The binder covers a surface of an HNH nuclease domain-containing protein from the Terrabacteria group. This surface comprises an N-terminal helix bearing tyrosines and lysines, a short strand, and a loop that carries leucines among small and polar residues.

Target sequence: MHYYKSLKNKILISDKKRCCYYFTTEANSGIPMTYDHIQLLSKGGKTSFKNLCLACRSCNELKSDYTEAMDPLTGETAPIFNPRTQIWFDNFKWSPDSTKVEGLTAIGRATIVALRMNNAVIVVARRR

The starting design is a helical minibinder of 77 residues: DEFDAGVQPFEEDPADVAALRDLATNPAMPDDVKFERLEDLAIKWARANGVAGMKFFLYLAKKNGVIDSEEASDLMR

Modelled complex:
């Protein structure tokens, strides 16, 4: 339908062709981008700008239907980063050599673990 | 694979097929309204029959020309 294609184009532009979690493009990583429902349709999450984000296929698959994960620093459960309500740089920063992502908050640390944001593929993509 | 031999296959509901055909062919309905009604039906199926039931409904929606393969794949996640 035209509605969905138009919405995906808005998402692509708004997210600057970058995965909202890994913060890398398909051009840099070689990983295809997908349009991820932040809350799945089976859980009542409808297709809208606030419930869609651009995500690499790896992030989309690992996130699945999870909305929270354990923060490895504190052992407490924290929400997974929501790219439509939260700011990336409030929860993450690049390592000094720009090859890894560091979690600044319980949300950031839990998200890095749940989505395996520091795997070898992502390290390559960060060279941009 | 652990196929559940006791699970009945999902069957097409004539009311759902009729609703899908209206969504596919109704020129007076805006695409955003069509998409919302499709999703309402899919959520109804998920609540009644679980994720497997919702996926069956989305397959019917594709079969009846309401959504293409890309849309079906995106919604089934």
């Amino acid at each position: 339908m035209h509605y969905y294609k138009s919405l995906k184009n808005k998402i692509l532009i708004s997210d600057k062709k970058r995965c909202c979690y890994y913060f890398t493009t398909e051009a840099n990583s070689g990983i295809p981008m997908t349009y991820d429902h932040i809350q799945l349709l089976s859980k009542g999450g409808k297709t809208s700008f606030k419930n869609l984000c651009l995500a690499c296929r790896s992030c989309n698959e690992l996130k699945s239907d999870y909305t929270e994960a354990m923060d490895p620093l504190t052992g407490e459960t924290a929400p997974i980063f929501n790219p439509r309500t939260q700011i990336w740089f409030d929860n993450f920063k690049w390592s000094p050599d720009s090859t890894k992502v560091e979690g600044l908050t319980a949300i950031g640390r839990a998200t890095i673990v749940a989505l395996r944001m520091n795997n070898a593929v992502i390290v390559v993509a960060r060279r941009r | 694979d652990e196929f559940d031999a006791g699970v009945q296959p999902f069957e097409e509901d004539p009311a759902d097929v009729a609703a899908l055909r209206d969504l596919a062919t109704n020129p007076a309905m805006p695409d955003d309204v069509k998409f919302e009604r499709l999703e309402d039906l899919a959520i109804k199926w998920a609540r009644a029959n679980g994720v497997a039931g919702m996926k069956f409904f989305l397959y019917l929606a594709k079969k009846n020309g309401v959504i293409d393969s890309e849309e079906a794949s995106d919604l089934m996640r």

All structures and outcomes described here are computed predictions, plausible but not verified by measurement. Mutations always refer to the binder, and each variant is compared with its parent sequence, the best design up to that point.

## Variant 1: D32P, I67Q, R77K

Binder Asp32 rests against target Tyr3, while Ile67 grazes target Met1 and Arg77 skims the region around the target's strand. The triple variant is predicted to engage the target far less strongly than the parent sequence does. No reliable binding mode emerges. Proline may disturb the binder's second helix, but its effect cannot be separated from the others.

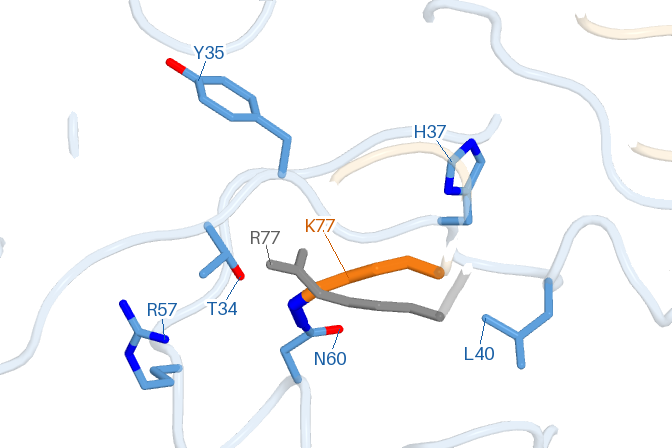
R77K near target Thr34, His37 and Asn60, with the old side chain in gray, the new in orange and target residues in blue. Only one of the repeated predictions is pictured each time, with dashes for its possible hydrogen bonds; the text counts only contacts that most of the models share.

## Variant 2: M54A, E71D

Binder Met54 lies against target Leu41 and Ser42, while Glu71 touches target Tyr4 and hydrogen-bonds to the backbone of target Met1. The computed verdict on shortening both is strongly destabilizing for binding. The binder cannot be placed with confidence, so the contacts do not reveal which mutation is responsible.

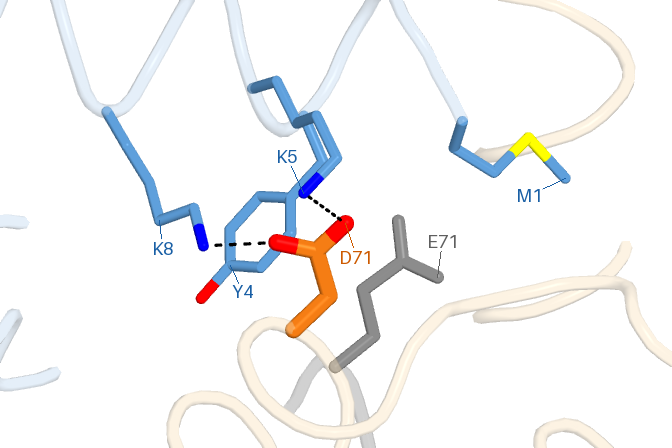
E71D beside target Met1, Tyr4, Lys5 and Lys8.

## Variant 3: M54Y

Tyrosine replaces the methionine that meets target Leu41 and Ser42. If this mutation is made alone, predicted binding goes down sharply. No dependable complex results, perhaps because a rigid ring fits poorly against the target loop.

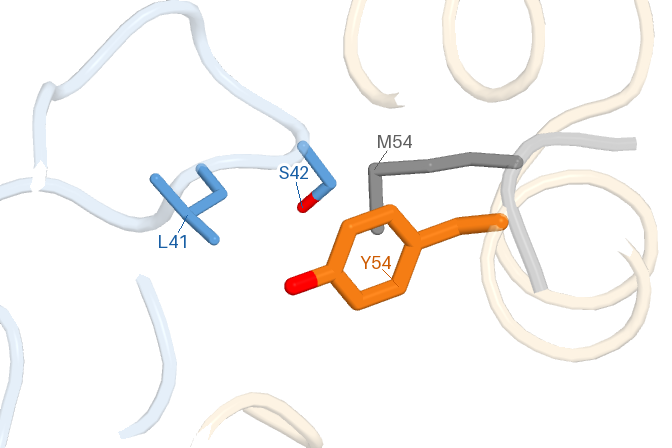
M54Y facing target Leu41 and Ser42.

## Variant 4: D32Y

Binder Asp32 leans on target Tyr3. With D32Y, modelled binding comes out about equal to that of the parent sequence, which is retained. The new ring meets the same target residue, suggesting that this contact does not depend on a negative charge.

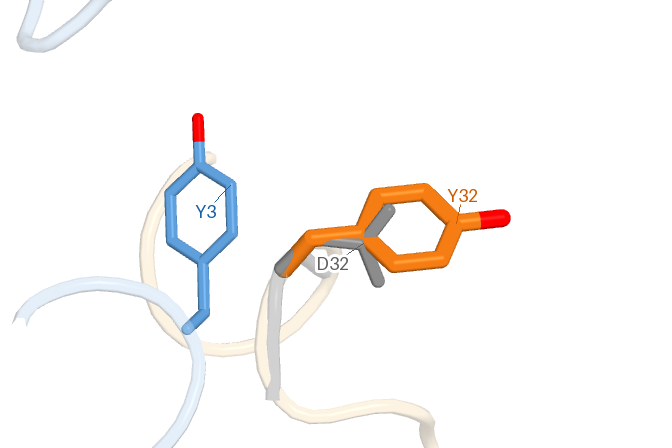
D32Y next to target Tyr3.

## Variant 5: A19V, R37T, E71D

Binder Ala19 and Arg37 have no lasting contact with the target, whereas Glu71 reaches target Met1 and Tyr4. With these mutations introduced, predicted affinity rises, and all three are carried forward.

Asp71 gives up the hydrogen bond to target Met1, stays against Tyr4, and forms salt bridges with target Lys5 and Lys8. Binder Asp68 also pairs with Lys5, although some polar contacts elsewhere lapse. The shorter acid plausibly suits these lysines, but the two accompanying mutations may contribute.

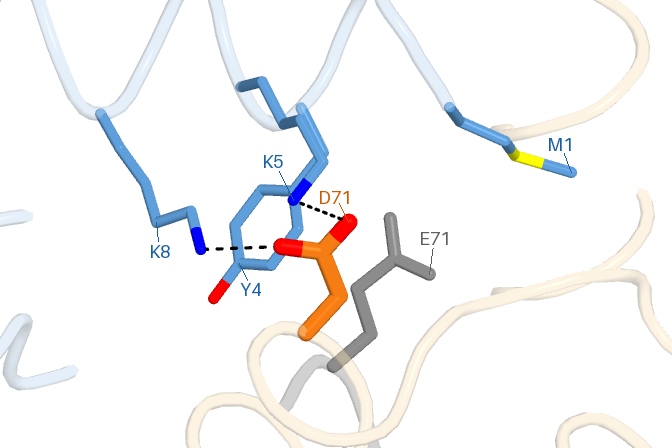
E71D among target Met1, Tyr4, Lys5 and Lys8.

## Variant 6: K34Y, A46E

On the binder's second helix, Lys34 lies along target Met1 and Ala46 abuts target Ser42. The expected effect of the pair is a far looser hold on the target. No convincing bound arrangement is found. Either the bulky ring or the added charge near the target loop could be at fault.

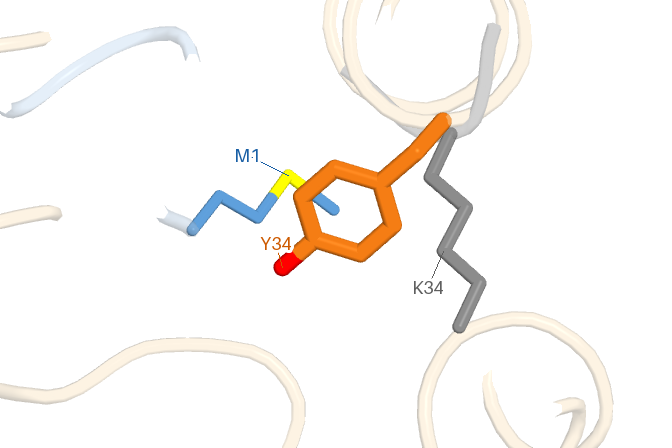
K34Y near target Met1, with the variant superimposed on the parent's pose.

## Variant 7: D40E

Binder Asp40 forms a salt bridge with target Lys46. The D40E variant is predicted to engage the target about as strongly as the parent sequence, and it is not adopted. The longer acid only brushes the lysine, which implies that this bridge contributes little.

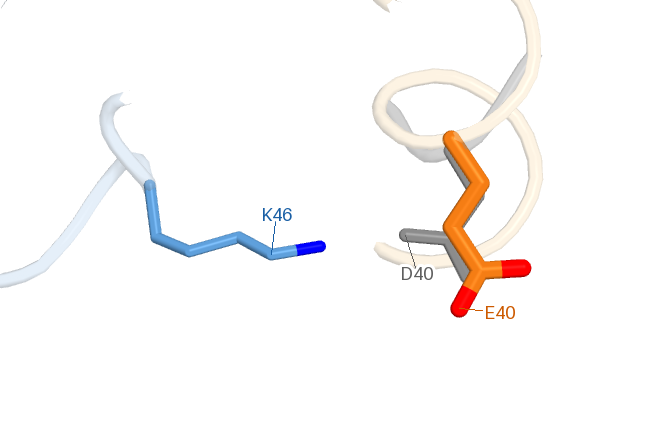
D40E alongside target Lys46.

## Variant 8: E39A

Binder Glu39 lies across target Leu41, Lys46 and Thr47, hydrogen-bonding to both the backbone and the side chain of Thr47. The computed verdict on alanine here is severely destabilizing for binding. The complex has no well-defined geometry, possibly because a methyl group offers too little bulk or polarity to this loop.

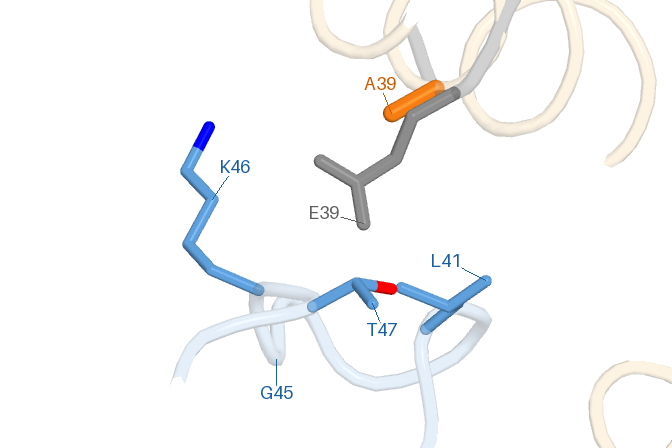
E39A opposite target Leu41, Gly45, Lys46 and Thr47.

## Variant 9: L75I, R77L

Binder Leu75 nestles against target Tyr4 and Leu41, while Arg77 touches target Thr34 near the like charge of target Arg57. If both are mutated, predicted binding drops steeply.

Leu77 gains a backbone hydrogen bond with target His37, but Ile75 makes only glancing contacts, and binder Ile43 loses touch with target Leu41 and Gly44. Poorer hydrophobic packing probably outweighs the new bond.

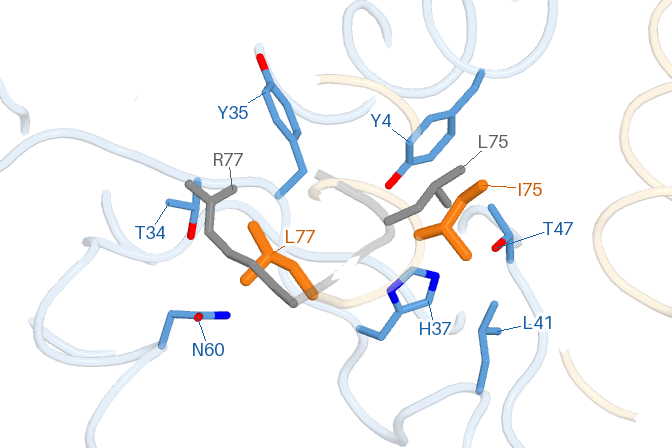
L75I and R77L with target Tyr4, Thr34, His37 and Leu41.

## Variant 10: D22E, A28S, D71S

Binder Asp22 and Ala28 make no persistent target contact, while Asp71 pairs with target Lys5 and Lys8. With these mutations, modelled binding comes out far weaker than for the parent sequence. Ser71 scarcely reaches target Tyr4 and loses both salt bridges, and binder Asp68 also releases Lys5. The missing charge is a likely contributor.

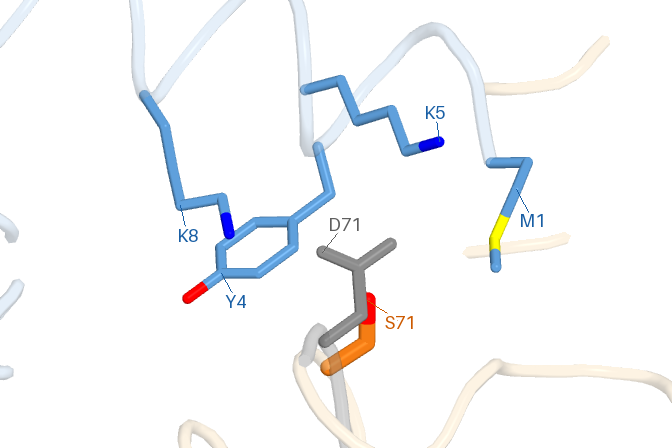
D71S beside target Met1, Tyr4, Lys5 and Lys8.

## Variant 11: T37R, D71S

Binder Thr37, which has no steady partner on the target, reverts to arginine, and serine again replaces the lysine-binding Asp71. With these introduced, predicted affinity falls, though less than in variant 10. Ser71 packs against target Tyr4 but cannot form salt bridges. Since both variants share D71S, they suggest that the acid matters, although neither isolates it.

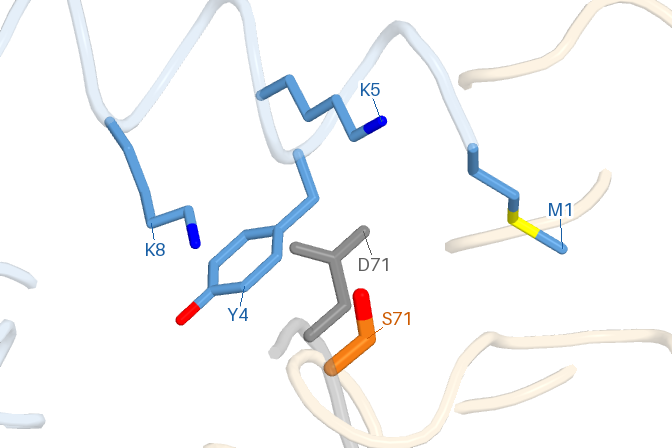
D71S in this variant, with target Met1, Tyr4, Lys5 and Lys8.

## Variant 12: M54F

Phenylalanine replaces binder Met54 over target Leu41 and Ser42. The expected effect is a looser hold. The ring keeps both contacts, but binder Leu75 parts from Leu41. Together with M54Y, this suggests that aromatic bulk here upsets neighbouring packing.

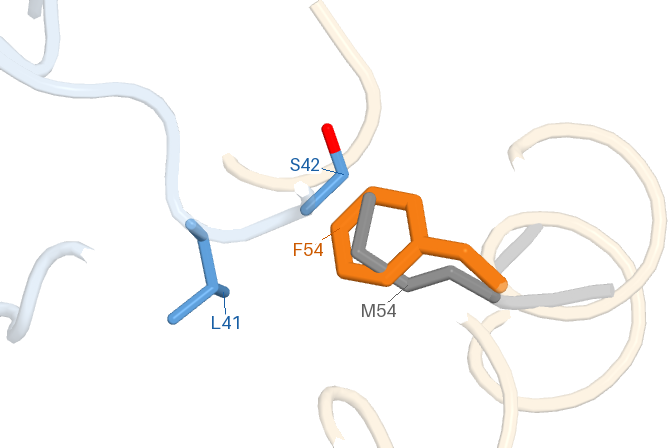
M54F facing target Leu41 and Ser42.

## Variant 13: E39Q

An amide replaces the binder carboxylate that hydrogen-bonds to target Thr47. The E39Q variant is predicted to engage the target about as strongly as the parent sequence, which stays in place. Gln39 preserves both hydrogen bonds while losing contact with target Leu41, so the negative charge appears dispensable.

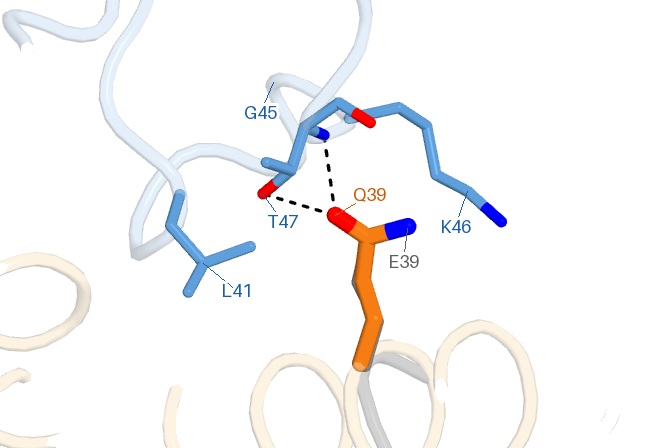
E39Q near target Leu41, Gly45, Lys46 and Thr47.

## Variant 14: F35W, E39T, D40Y

Binder Phe35 sits among target Met1, Tyr3, Tyr4 and Thr47. Glu39 bonds to that threonine, and Asp40 pairs with target Lys46. The computed verdict on changing all three is strongly destabilizing for binding.

Trp35 loses Thr47, Thr39 touches only target Leu41, and Tyr40 finds no steady partner. The second helix seems to lose much of its grip on the target loop, but no single mutation can be blamed.

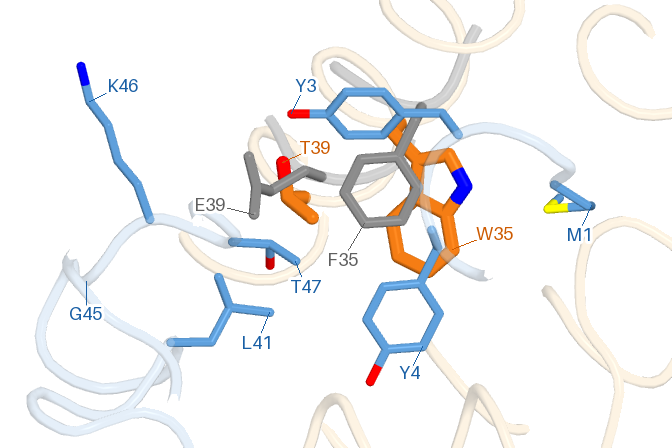
F35W and E39T with target Met1, Tyr3, Tyr4, Leu41 and Thr47.

## Variant 15: M54V

A compact, branched side chain replaces binder Met54, the neighbour of target Leu41 and Ser42. If this mutation is made, predicted binding goes up, and M54V joins the parent sequence.

Val54 retains only the Ser42 contact. Elsewhere, binder Arg77 gains a backbone hydrogen bond with target His37 and packing against target Asn60, and binder Asp74 settles against target Lys8. The smaller residue may let the binder's C-terminal end seat more closely.

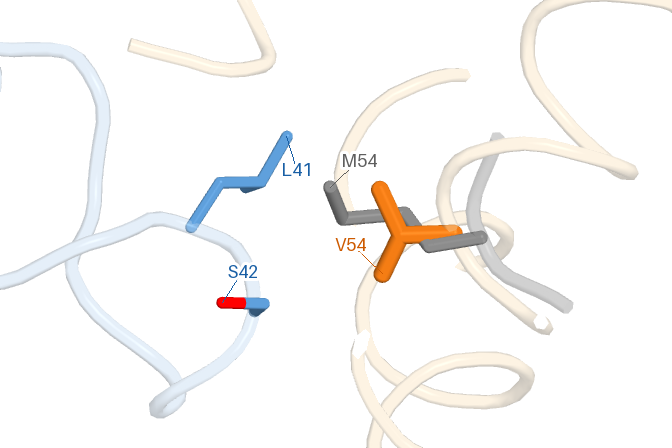
M54V facing target Leu41 and Ser42.

## Variant 16: F35Y, V51Y

Binder Phe35 contacts target Met1, Tyr3, Tyr4 and Thr47, while Val51 just reaches target Ser42. With tyrosine at both positions, modelled binding comes out far weaker than for the parent sequence.

Tyr35 hydrogen-bonds to Thr47 and Tyr51 presses on Ser42. However, Tyr35 loses Met1, binder Asp31 loses its bonds to the backbone of target His2 and Tyr3, and binder Asp32 leaves Tyr3. Added bulk at either position may lever the binder away from the target's N-terminus.

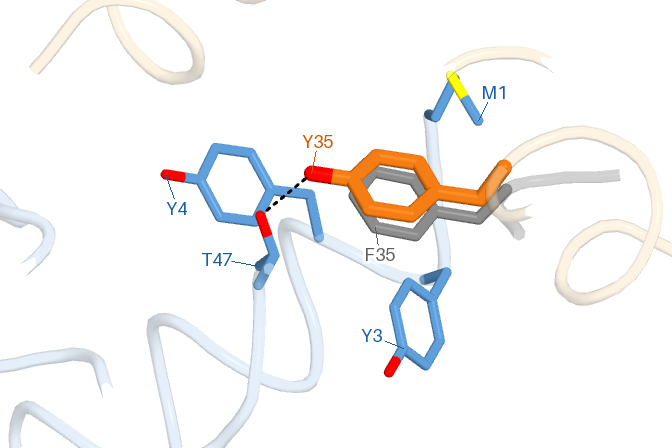
F35Y among target Met1, Tyr3, Tyr4 and Thr47.

## Variant 17: D31S, D32A, R77A

Binder Asp31 bonds to the backbone of target His2 and Tyr3, Asp32 touches Tyr3, and Arg77 meets target Thr34, His37 and Asn60. With all three shortened, predicted affinity falls greatly.

Ser31 keeps the bond to Tyr3 but not His2, and Ala32 still touches Tyr3. Ala77 preserves backbone bonding to His37 but loses Thr34 and Asn60. Losses at either end of the interface could explain the decline.

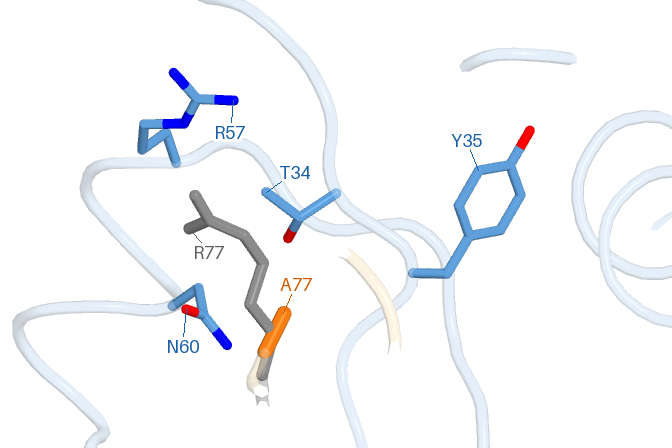
R77A near target Thr34, Tyr35, Arg57 and Asn60.

## Variant 18: E39T, V51S

Binder Glu39 spans target Leu41, Lys46 and Thr47, hydrogen-bonding to the last, and Val51 grazes target Ser42. The expected effect of the pair is a tighter hold, and both mutations are kept.

Thr39 and Ser51 touch the target only lightly, and the hydrogen bonds to Thr47 disappear, as does the bridge from binder Asp40 to Lys46. Instead, binder Ala42 meets Leu41 and binder Leu75 reaches Thr47. Smaller side chains may allow closer packing around the loop. E39T also occurs in the much poorer variant 14, so the accompanying residues evidently matter.

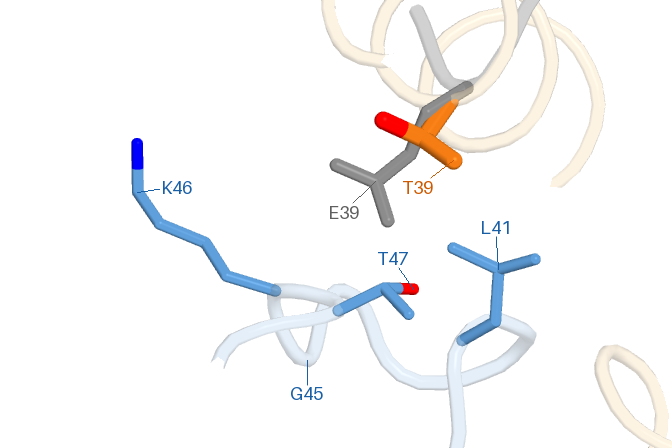
E39T opposite target Leu41, Gly45, Lys46 and Thr47.

## The resulting design

Variant 18 is the best design overall and is predicted to bind far better than the starting design. It carries A19V, R37T, E39T, V51S, M54V and E71D.

Final sequence: DEFDAGVQPFEEDPADVAVLRDLATNPAMPDDVKFETLTDLAIKWARANGSAGVKFFLYLAKKNGVIDSEDASDLMR

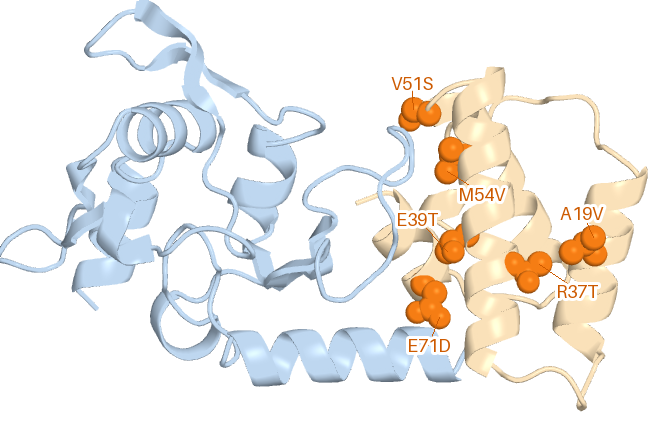
The final complex, with the target in pale blue, the binder in pale orange and side chains that differ from the start as orange spheres.

## What the target asks of a binder

The predictions favor a hydrophobic centre, with binder Phe35 against target Met1, Tyr3, Tyr4 and Thr47, and binder Leu75 against Tyr4, Leu41 and Thr47. Around it they favor polar anchors: Asp71 for target Lys5 and Lys8, Asp31 for the target's N-terminal backbone, and Arg77 for target Thr34, His37 and Asn60. These preferences are inferred from combined mutations.

Against the target loop, the predictions favor modest side chains: valine at binder position 54, and Thr39 together with Ser51, alongside Ala42, Ile43 and Ala46. Negative charge at binder positions 32 and 39 seems optional, as does a salt bridge to target Lys46. The clearest things to avoid are aromatic rings at position 54 and alanine at 39. With less certainty, the predictions also argue against enlarging Phe35, replacing Leu75 with isoleucine, or trimming away the polar anchors.